# Side-chain substitutions in a minibinder against a cyanobacterial AAA ATPase

This site poses a problem of mixed chemistry. Exposed tryptophans, valines and prolines lie among arginines and a few acidic residues, so a binder must cover nonpolar surface while accommodating the charges beside it. The target is a AAA ATPase from Cyanobacteriota, possibly a single domain of it, and the binder has 69 residues. All structures and effects on binding described here are computed rather than measured.

Target sequence: MLIGPPASGKSTTAQELAAQLQALVLSTDVLREELWGDAAIQGPWPVLERVLHSRIQESVEAGRPVLIDATHARRRWRRRLIHASGLPAEVHWVGWWMQTPLSICLVWNRRRTRLVPEEVIRRFAATLSDPQASPTLSEGFAALHPLDPSRGGLQDQIRQALEGTALNQGTDDATTEA

Starting binder sequence: MKIRKEGNILYFIMDYKGVPVEFALLKSEDGEFYLIEEDIDDDDESAFEALSEFLMYVWKELGINPKHQ

Folding the sequences together gives this model.
Amino acid sequence: MLIGPPASGKSTTAQELAAQLQALVLSTDVLREELWGDAAIQGPWPVLERVLHSRIQESVEAGRPVLIDATHARRRWRRRLIHASGLPAEVHWVGWWMQTPLSICLVWNRRRTRLVPEEVIRRFAATLSDPQASPTLSEGFAALHPLDPSRGGLQDQIRQALEGTALNQGTDDATTEA
Amino acid sequence: MKIRKEGNILYFIMDYKGVPVEFALLKSEDGEFYLIEEDIDDDDESAFEALSEFLMYVWKELGINPKHQ
């Protein structure tokens, strides 16, 4: 599960994680386009959620990690996915929390083809910086990894996080990501 | 439901099953709407239901389809 403001480097991190984990990327935008012909259509959430859970289960049965590419950086959406009753019991969740400084998010946003209003970025960054609203292990994450693409060495940051988790837990369990 | 405009932000204040909730939509210069605030308790199920009802309301009654982030 990827967690961070718009323009925090989630897409670049998703590409690197998918490559290192050989993960299936599940995008809610792609699912919306498949279901309703347009990724921008909100659509009935129960229909989208059922398809998402079915795709996660198919990937788990195939022995592949899944990477969840969704816009839900908020605690309630994270908890809903983690505690979903329709998922296999062997599923456990890993959070990848973007630490990209707000000033850099704003600079990177100007380079995007789809600009996000700066106030939207500021509000998300403020929410994720609030100790009462920021990601925590108590939400039900098996692991929570801070990443900063702006620091450089993103591939090494990811590799170190994965090696640390394997050494501490000694598991080959599926890793899921938003 | 009460609607209040402050500049380019629309605030929606409503009761959902006896719980006061607040949502805010930012209208950007391109005419798109962005969900920037949801002021509800951390009760995940009530928050999920209230947000779903809000999004259905603004789409069907006001013709507003907010961009997801």
């Amino acid at each position: 599960m990827l967690i961070g403001p718009p323009a925090s480097g989630k897409s670049t991190t998703a590409q690197e994680l998918a490559a290192q984990l050989q993960a299936l990327v599940l995008s809610t935008d792609v699912l919306r386009e498949e279901l309703w012909g347009d990724a921008a259509i909100q659509g009935p959430w129960p229909v989208l959620e059922r398809v998402l859970h079915s795709r996660i289960q198919e990937s788990v049965e195939a022995g592949r990690p899944v990477l969840i590419d969704a816009t839900h950086a908020r605690r309630r959406w994270r908890r809903r996915l983690i505690h979903a009753s329709g998922l296999p019991a062997e599923v456990h969740w890993v959070g990848w929390w973007m630490q990209t400084p707000l000033s850099i998010c704003l600079v990177w946003n100007r380079r995007r083809t789809r600009l996000v209003p700066e106030e939207v970025i500021r509000r998300f960054a403020a929410t994720l910086s609030d100790p009462q609203a920021s990601p925590t292990l108590s939400e039900g994450f098996a692991a929570l990894h801070p990443l900063d693409p702006s620091r450089g060495g993103l591939q090494d940051q990811i590799r170190q996080a994965l090696e640390g988790t394997a050494l501490n837990q000694g598991t080959d369990d599926a890793t899921t990501e938003a | 439901m009460k609607i209040r405009k402050e500049g380019n932000i629309l605030y929606f204040i409503m009761d959902y099953k006896g719980v006061p909730v607040e949502f805010a939509l930012l209208k950007s210069e391109d005419g798109e709407f962005y969900l920037i605030e949801e002021d509800i308790d951390d009760d995940d199920e009530s928050a999920f239901e209230a947000l779903s009802e809000f999004l259905m309301y603004v789409w069907k009654e006001l013709g507003i389809n907010p961009k997801h982030q």

The starting model meets the target through strands 3 and 4, helix 1 and the C-terminal tail. Each round applies substitutions to the current lead, initially the starting binder, and is compared with it.

## Round 1. F48N

Following F48N, the binder is predicted to bind less tightly. In helix 1, F48 rests against the target's W45, W77 and R80, a good setting for an aromatic ring. The asparagine variant cannot be placed reliably, but a small amide probably leaves this patch poorly covered in the starting arrangement. The lead is unchanged.

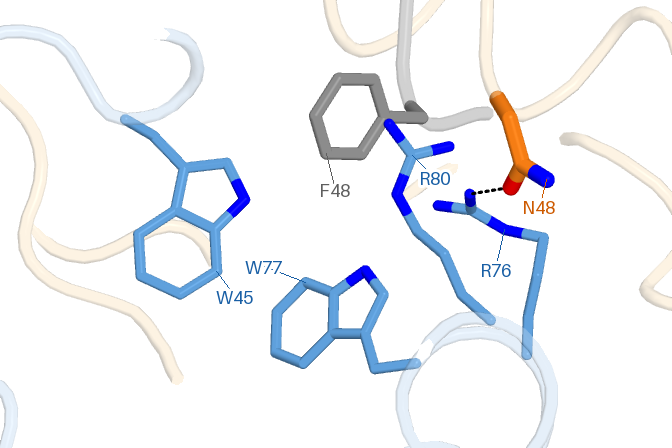
F48N near target W45, R76, W77 and R80, with the old side chain in gray, the new one in orange and target residues in blue. These views use one predicted model apiece and draw its polar contacts as dashes; some don't hold up in repeat predictions, and the text doesn't count them.

## Round 2. Q69D

If the binder is given Q69D, it is expected to bind about as well as before. The terminal Q69 lies against target V116 and V120. Aspartate instead forms a salt bridge with target R32, hydrogen-bonds to T28, touches W45 and bonds through its backbone to T71, while binder L55 loses target Q42. The polar gains may simply offset the lost packing, and Q69 stays.

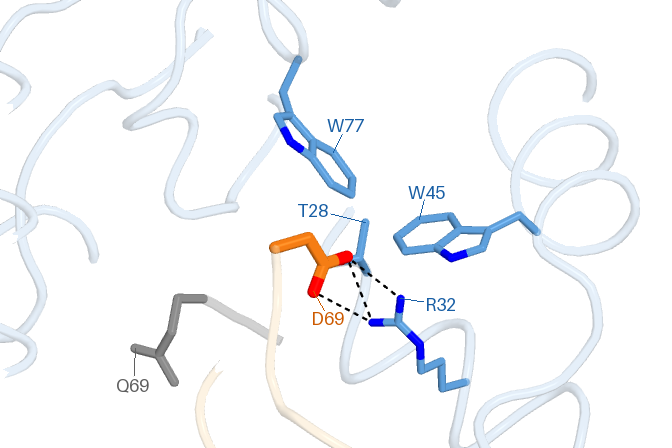
Q69D with target T28, R32, W45 and W77, the old binder superposed on the new pose.

## Round 3. F48K

Carrying F48K, the binder is predicted to attach less firmly. No dependable pose emerges. Lysine removes the helix 1 ring from the target's tryptophans and would put a positive charge near target R80; either could be costly. It is not adopted.

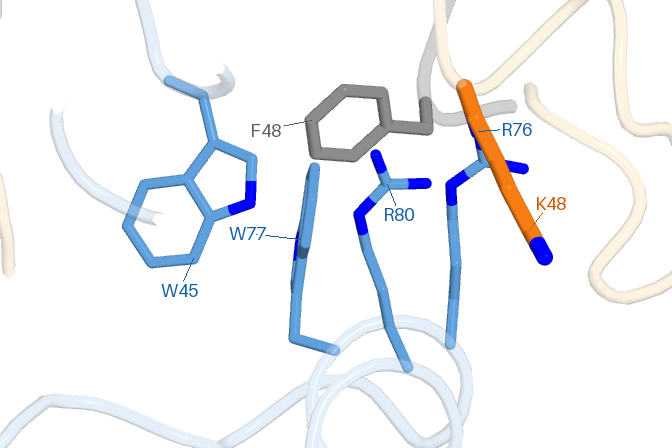
F48K beside target W45, R76, W77 and R80.

## Round 4. S28L

On this prediction, S28L would make binding weaker. Binder S28, in strand 3, only grazes target P117, and the variant's placement is uncertain. So marginal a contact does not explain the loss. Serine is retained.

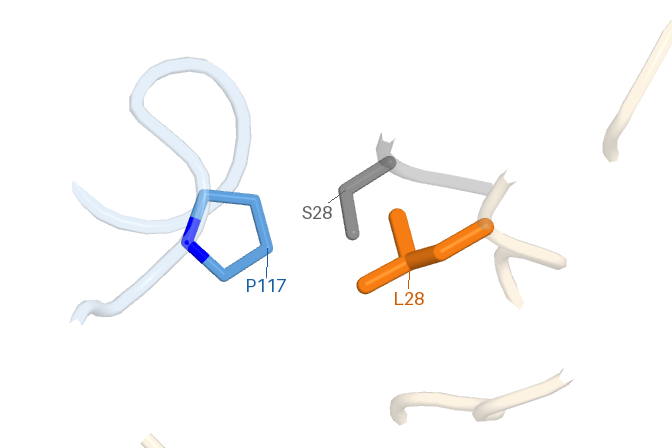
S28L next to target P117.

## Round 5. L51R

If the binder takes on L51R, its engagement with the target is expected to be impaired. L51 in helix 1 lies against target W77. The model cannot settle on a pose with arginine, whose charge plausibly suits a tryptophan surrounded by target arginines less well than leucine does. The lead stands.

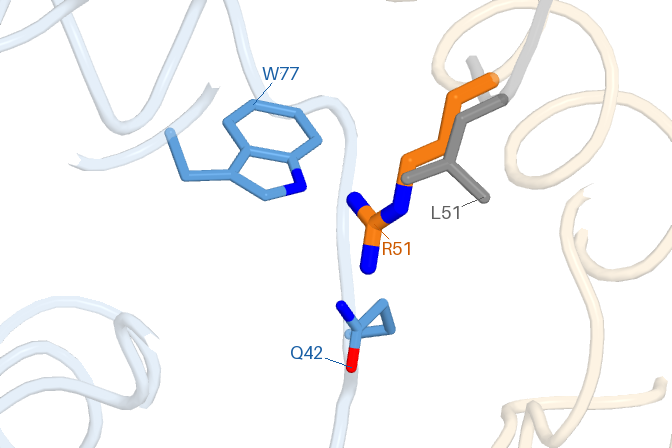
L51R with target Q42 and W77.

## Round 6. Q69Y

Following Q69Y, predicted binding is about as tight as that of the current lead. Tyrosine could in principle cover target V116 and V120, as the terminal glutamine does, but the pose is too uncertain to tell. With aspartate also neutral, this position appears tolerant in the starting design. Q69 remains.

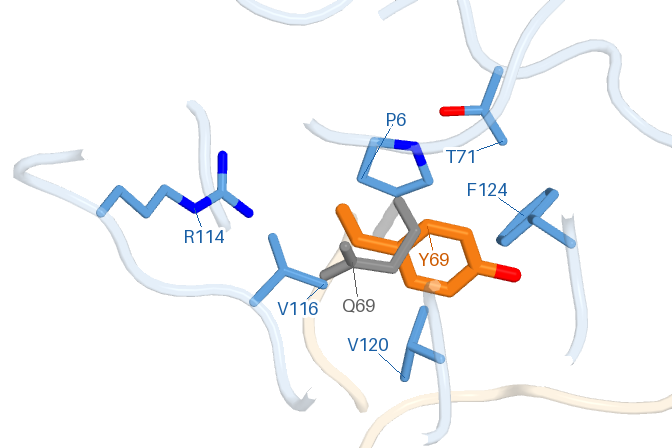
Q69Y among target P6, T71, R114, V116, V120 and F124.

## Round 7. I9K/I36T/L51G/L55Q

Given I9K/I36T/L51G/L55Q, the binder is predicted to bind worse. In the lead, I9 in strand 2 brushes target E119 and R123, and I36 in strand 4 meets V120 and R123. From helix 1, L51 and L55 reach target W77 and Q42, respectively. The variant has no reliable pose. Lost hydrophobic surface and a helix-destabilizing glycine are plausible causes, but the effects cannot be separated. None is kept.

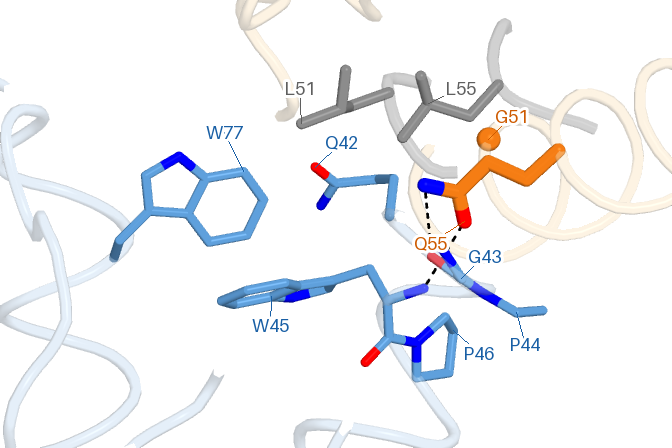
L55Q and L51G with target Q42, G43, P44, W45, P46 and W77.

## Round 8. H68S

Carrying H68S, the binder is expected to attach with roughly equal firmness. H68, in the tail, hydrogen-bonds to target D29 and touches T71. Where serine would sit is unresolved, but the outcome suggests that the histidine contributes little at this stage. The lead does not change.

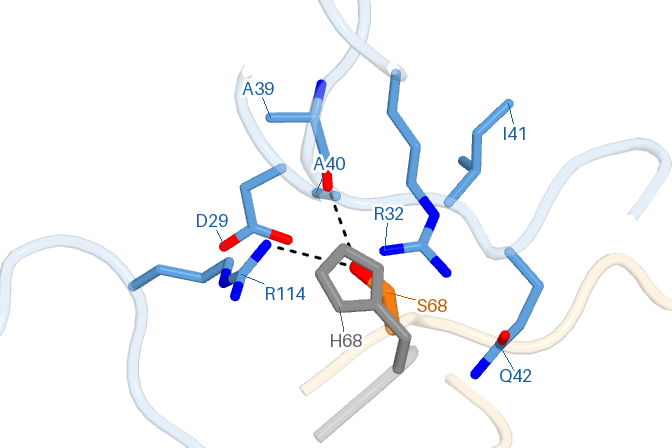
H68S near target D29, R32, A39, A40, I41, Q42 and R114.

## Round 9. Y34N

On this prediction, Y34N would weaken binding. From strand 4, Y34 covers target P117 and V120. No trustworthy pose is obtained with asparagine, which is probably too short and polar to cover these nonpolar side chains. It is set aside.

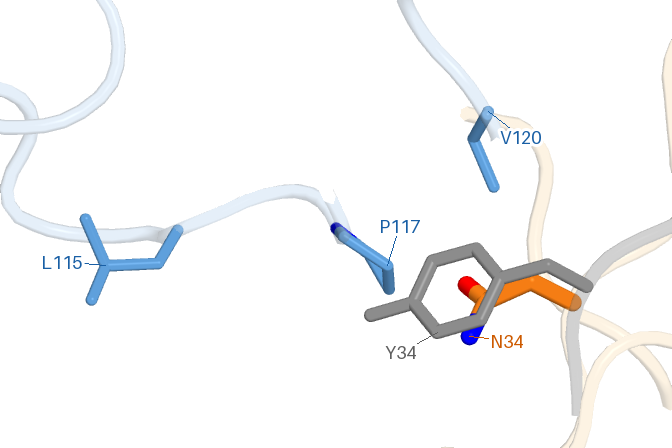
Y34N with target L115, P117 and V120, the variant superposed on the earlier design's pose.

## Round 10. E38D/D44S/A47G/F48M

If the binder takes on E38D/D44S/A47G/F48M, its predicted engagement is impaired. In the lead, E38 in strand 4 forms salt bridges with target R74 and R76. In helix 1, D44 pairs with target R79, A47 skims R76, and F48 meets the tryptophan patch. The set shortens one acid, removes another, adds a flexible glycine and gives up the ring. Any of these could contribute, and the ill-defined pose cannot distinguish them. The set is dropped.

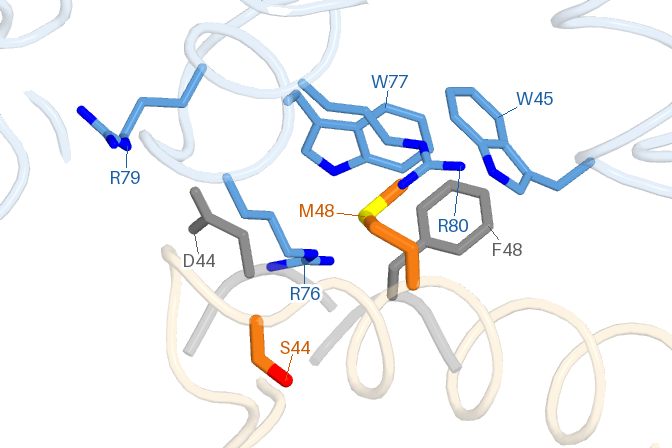
F48M and D44S with target W45, R76, W77, R79 and R80.

## Round 11. Y34W

Following Y34W, the binder is predicted to bind much more tightly. The indole on strand 4 keeps tyrosine's contacts with target P117 and V120 and extends to V116. Together with round 9, this suggests that the patch rewards a broad nonpolar face.

Elsewhere, binder N8 gains a hydrogen bond to target E119, L35 meets target Q42, and the I36 backbone bonds to target R74. Binder L26, L51 and L55 lose their contacts with target P117, W77 and Q42, respectively. The Y34W variant becomes the current lead.

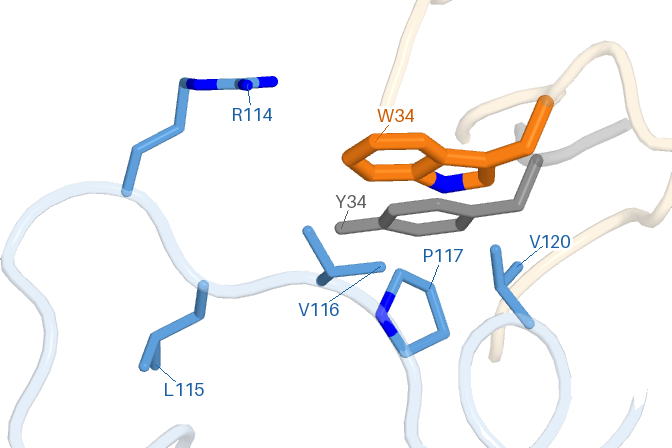
Y34W with target R114, L115, V116, P117 and V120.

## Round 12. I9H/D42Y/M56Y/H68S

If the binder is given I9H/D42Y/M56Y/H68S, it is expected to bind far worse. H9 gains hydrogen bonds to target E119 and R123, and Y56 in helix 1 preserves methionine's packing against target G43 and P44. However, binder loop residue D42 had a salt bridge with target R79, and tyrosine makes no lasting contact.

In this lead, H68 nestles against target R32, A40 and Q42, with backbone bonds to A40 and R114. Serine keeps only a hydrogen bond to R32, and binder Q69 loses target P6, R114 and V116. The lost salt bridge and loosened tail are both plausible causes, though neither is isolated. The lead stands.

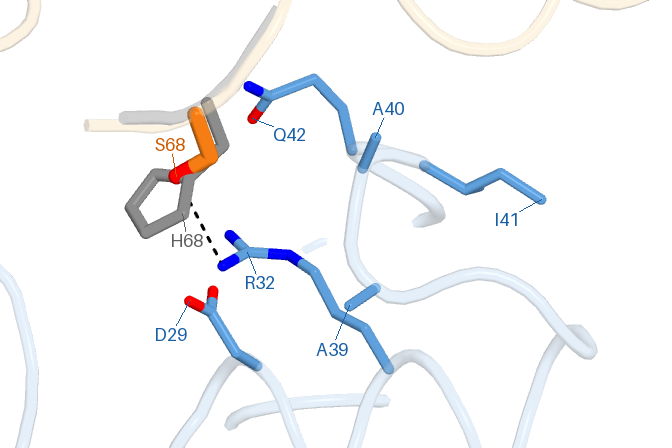
H68S with target D29, R32, A39, A40, I41 and Q42.

## Round 13. H68F

Carrying H68F, the binder is predicted to attach far less firmly. Phenylalanine cannot make histidine's side-chain hydrogen bond to target R32. It moves to target W45, bonds through its backbone to T71, and the pose shifts. Binder L26 and L51 regain target P117 and W77, while N8 and L35 lose target E119 and Q42. In this background, the new packing apparently fails to repay the lost tail contacts. The substitution is not taken up in this round.

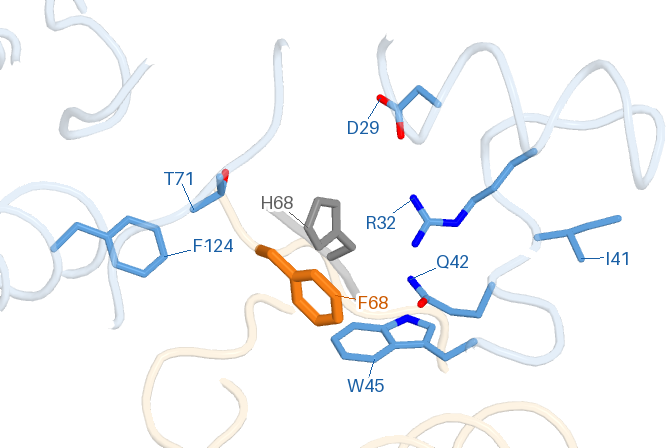
H68F among target D29, R32, I41, Q42, W45, T71 and F124.

## Round 14. N8R/I36V/F48N/H68F

On this prediction, N8R/I36V/F48N/H68F would make binding stronger. R8, in a binder loop, turns a hydrogen bond with target E119 into a salt bridge. V36 keeps target R123 and the backbone bond to R74 but releases V120. N48 withdraws from target W45 and W77, retaining R80 and adding a backbone bond to it, while F68 now lies against both tryptophans. As the pose shifts, binder E32 meets target Q42, W34 reaches target P6, and E38 loses its salt bridge with target R74.

F48N and H68F were each unfavorable alone, albeit in different leads. One reading is that shrinking residue 48 vacates the tryptophan patch for the tail's ring, although N8R and I36V may also contribute. The whole set enters the current lead.

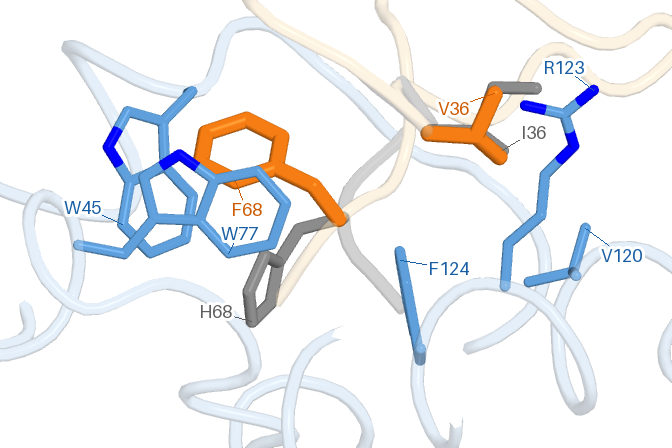
H68F and I36V with target W45, W77, V120, R123 and F124, the old binder superposed on the new pose.

## Round 15. E37D

If the binder takes on E37D, its engagement is predicted to be enhanced. The shorter acid on strand 4 switches its salt bridge from target R123 to R74, which lost binder E38 as a charge partner in the preceding round. The binder's F33 backbone also bonds to target Q42, W59 meets target V47, and Q69 bonds to the target's T71 backbone, while W34 leaves target P6. Since the charge is unchanged, the gain probably reflects better geometry. E37D is carried forward.

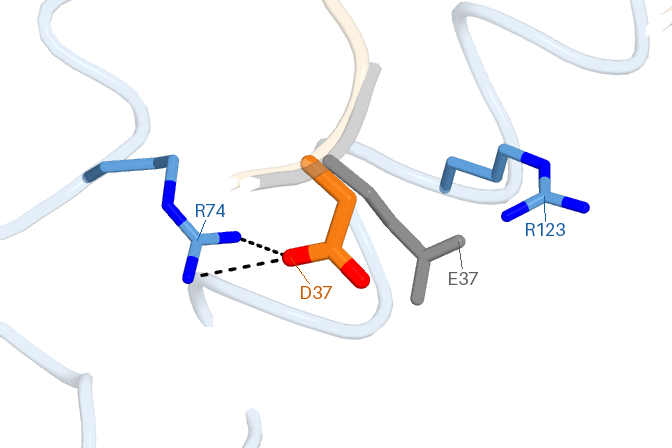
E37D with target R74 and R123.

## Round 16. K67E

Following K67E, the binder is predicted to bind much less tightly. K67, in the tail, forms a salt bridge with target D29 despite lying near R32 and R114. Glutamate pairs with target R32 and hydrogen-bonds to Q42, but gives up D29. Although binder E32 gains a salt bridge with target R114, binder F33, W59 and Q69 lose contacts with target Q42, V47 and R32, respectively. Lysine may therefore hold the tail in a position that supports other contacts. K67 stays.

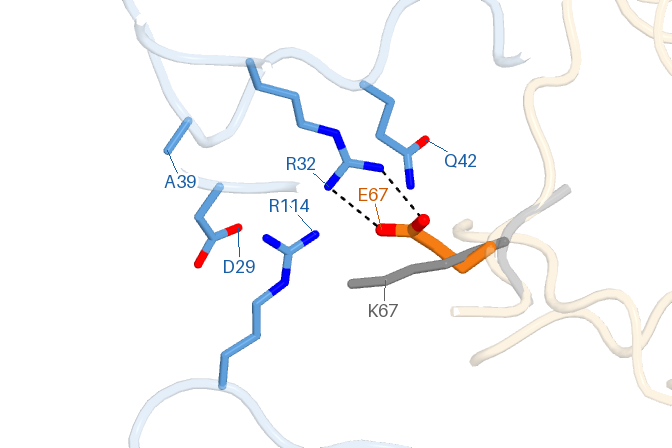
K67E with target D29, R32, A39, Q42 and R114.

## Round 17. W34Y

If the binder is given W34Y, it is expected to bind far worse. Tyrosine retains only target V120, releasing V116 and P117. The pose shifts: binder E32 and F33 lose target Q42, and L35 loses target W77. New contacts from binder S28, D30 and L35 to target E119, P117 and R123 apparently do not compensate. This reversal supports the importance of the larger ring even in the remodelled interface, and W34 is retained.

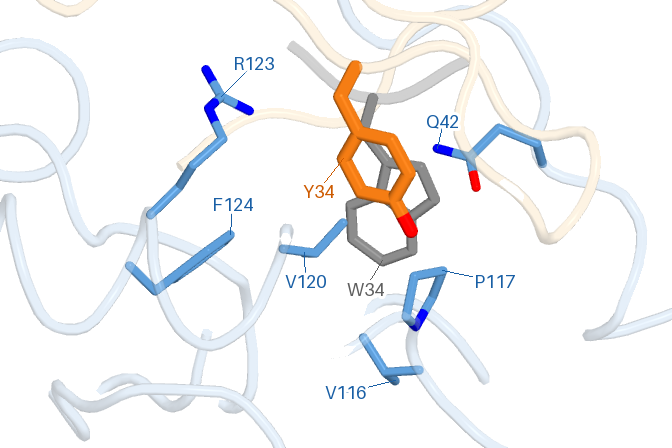
W34Y with target Q42, V116, P117, V120, R123 and F124.

## Final design and interface preferences

The best design is the lead from round 15, carrying N8R/Y34W/I36V/E37D/F48N/H68F. It is predicted to bind far better than the starting binder, and its interface is modelled with confidence.

Final binder sequence: MKIRKEGRILYFIMDYKGVPVEFALLKSEDGEFWLVDEDIDDDDESANEALSEFLMYVWKELGINPKFQ

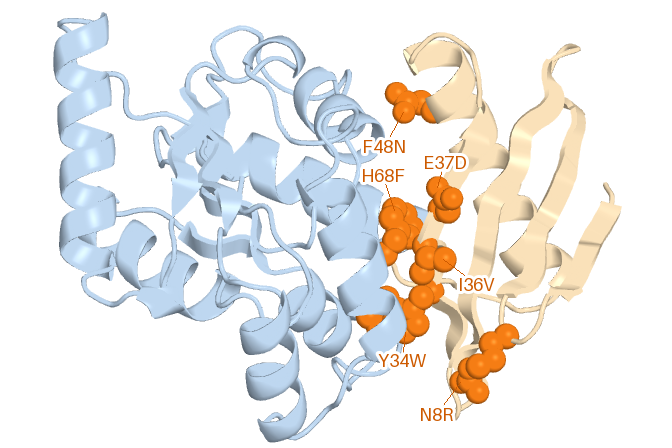
The final complex, with the target in pale blue, the binder in pale orange and side chains that differ from the start as orange spheres.

The predictions most clearly favor tryptophan at binder position 34, spanning target V116, P117 and V120. They also favor an aromatic ring against target W45 and W77, supplied first by binder F48 and finally by F68 with the smaller N48 alongside. Binder L35, L55 and W59 extend the nonpolar coverage across target W77 and the stretch from P44 to V47.

The favored charges depend on the local partner. Aspartate at binder position 37 pairs with target R74, and binder D44 pairs with target R76 and R79, although D44 is never varied alone. Position 67 favors lysine facing target D29, despite the neighboring arginines. Backbone hydrogen bonds from strand 4 to target Q42, R74 and R76, and from the tail to R32 and T71, accompany these side-chain contacts.

The predictions disfavor a smaller side chain at binder position 34, glutamate at 67 and, in the starting design, leucine at 28 or arginine at 51. They also argue against removing the ring at 48 with nothing to replace it, or adding one at 68 while F48 still occupies the target's tryptophan patch.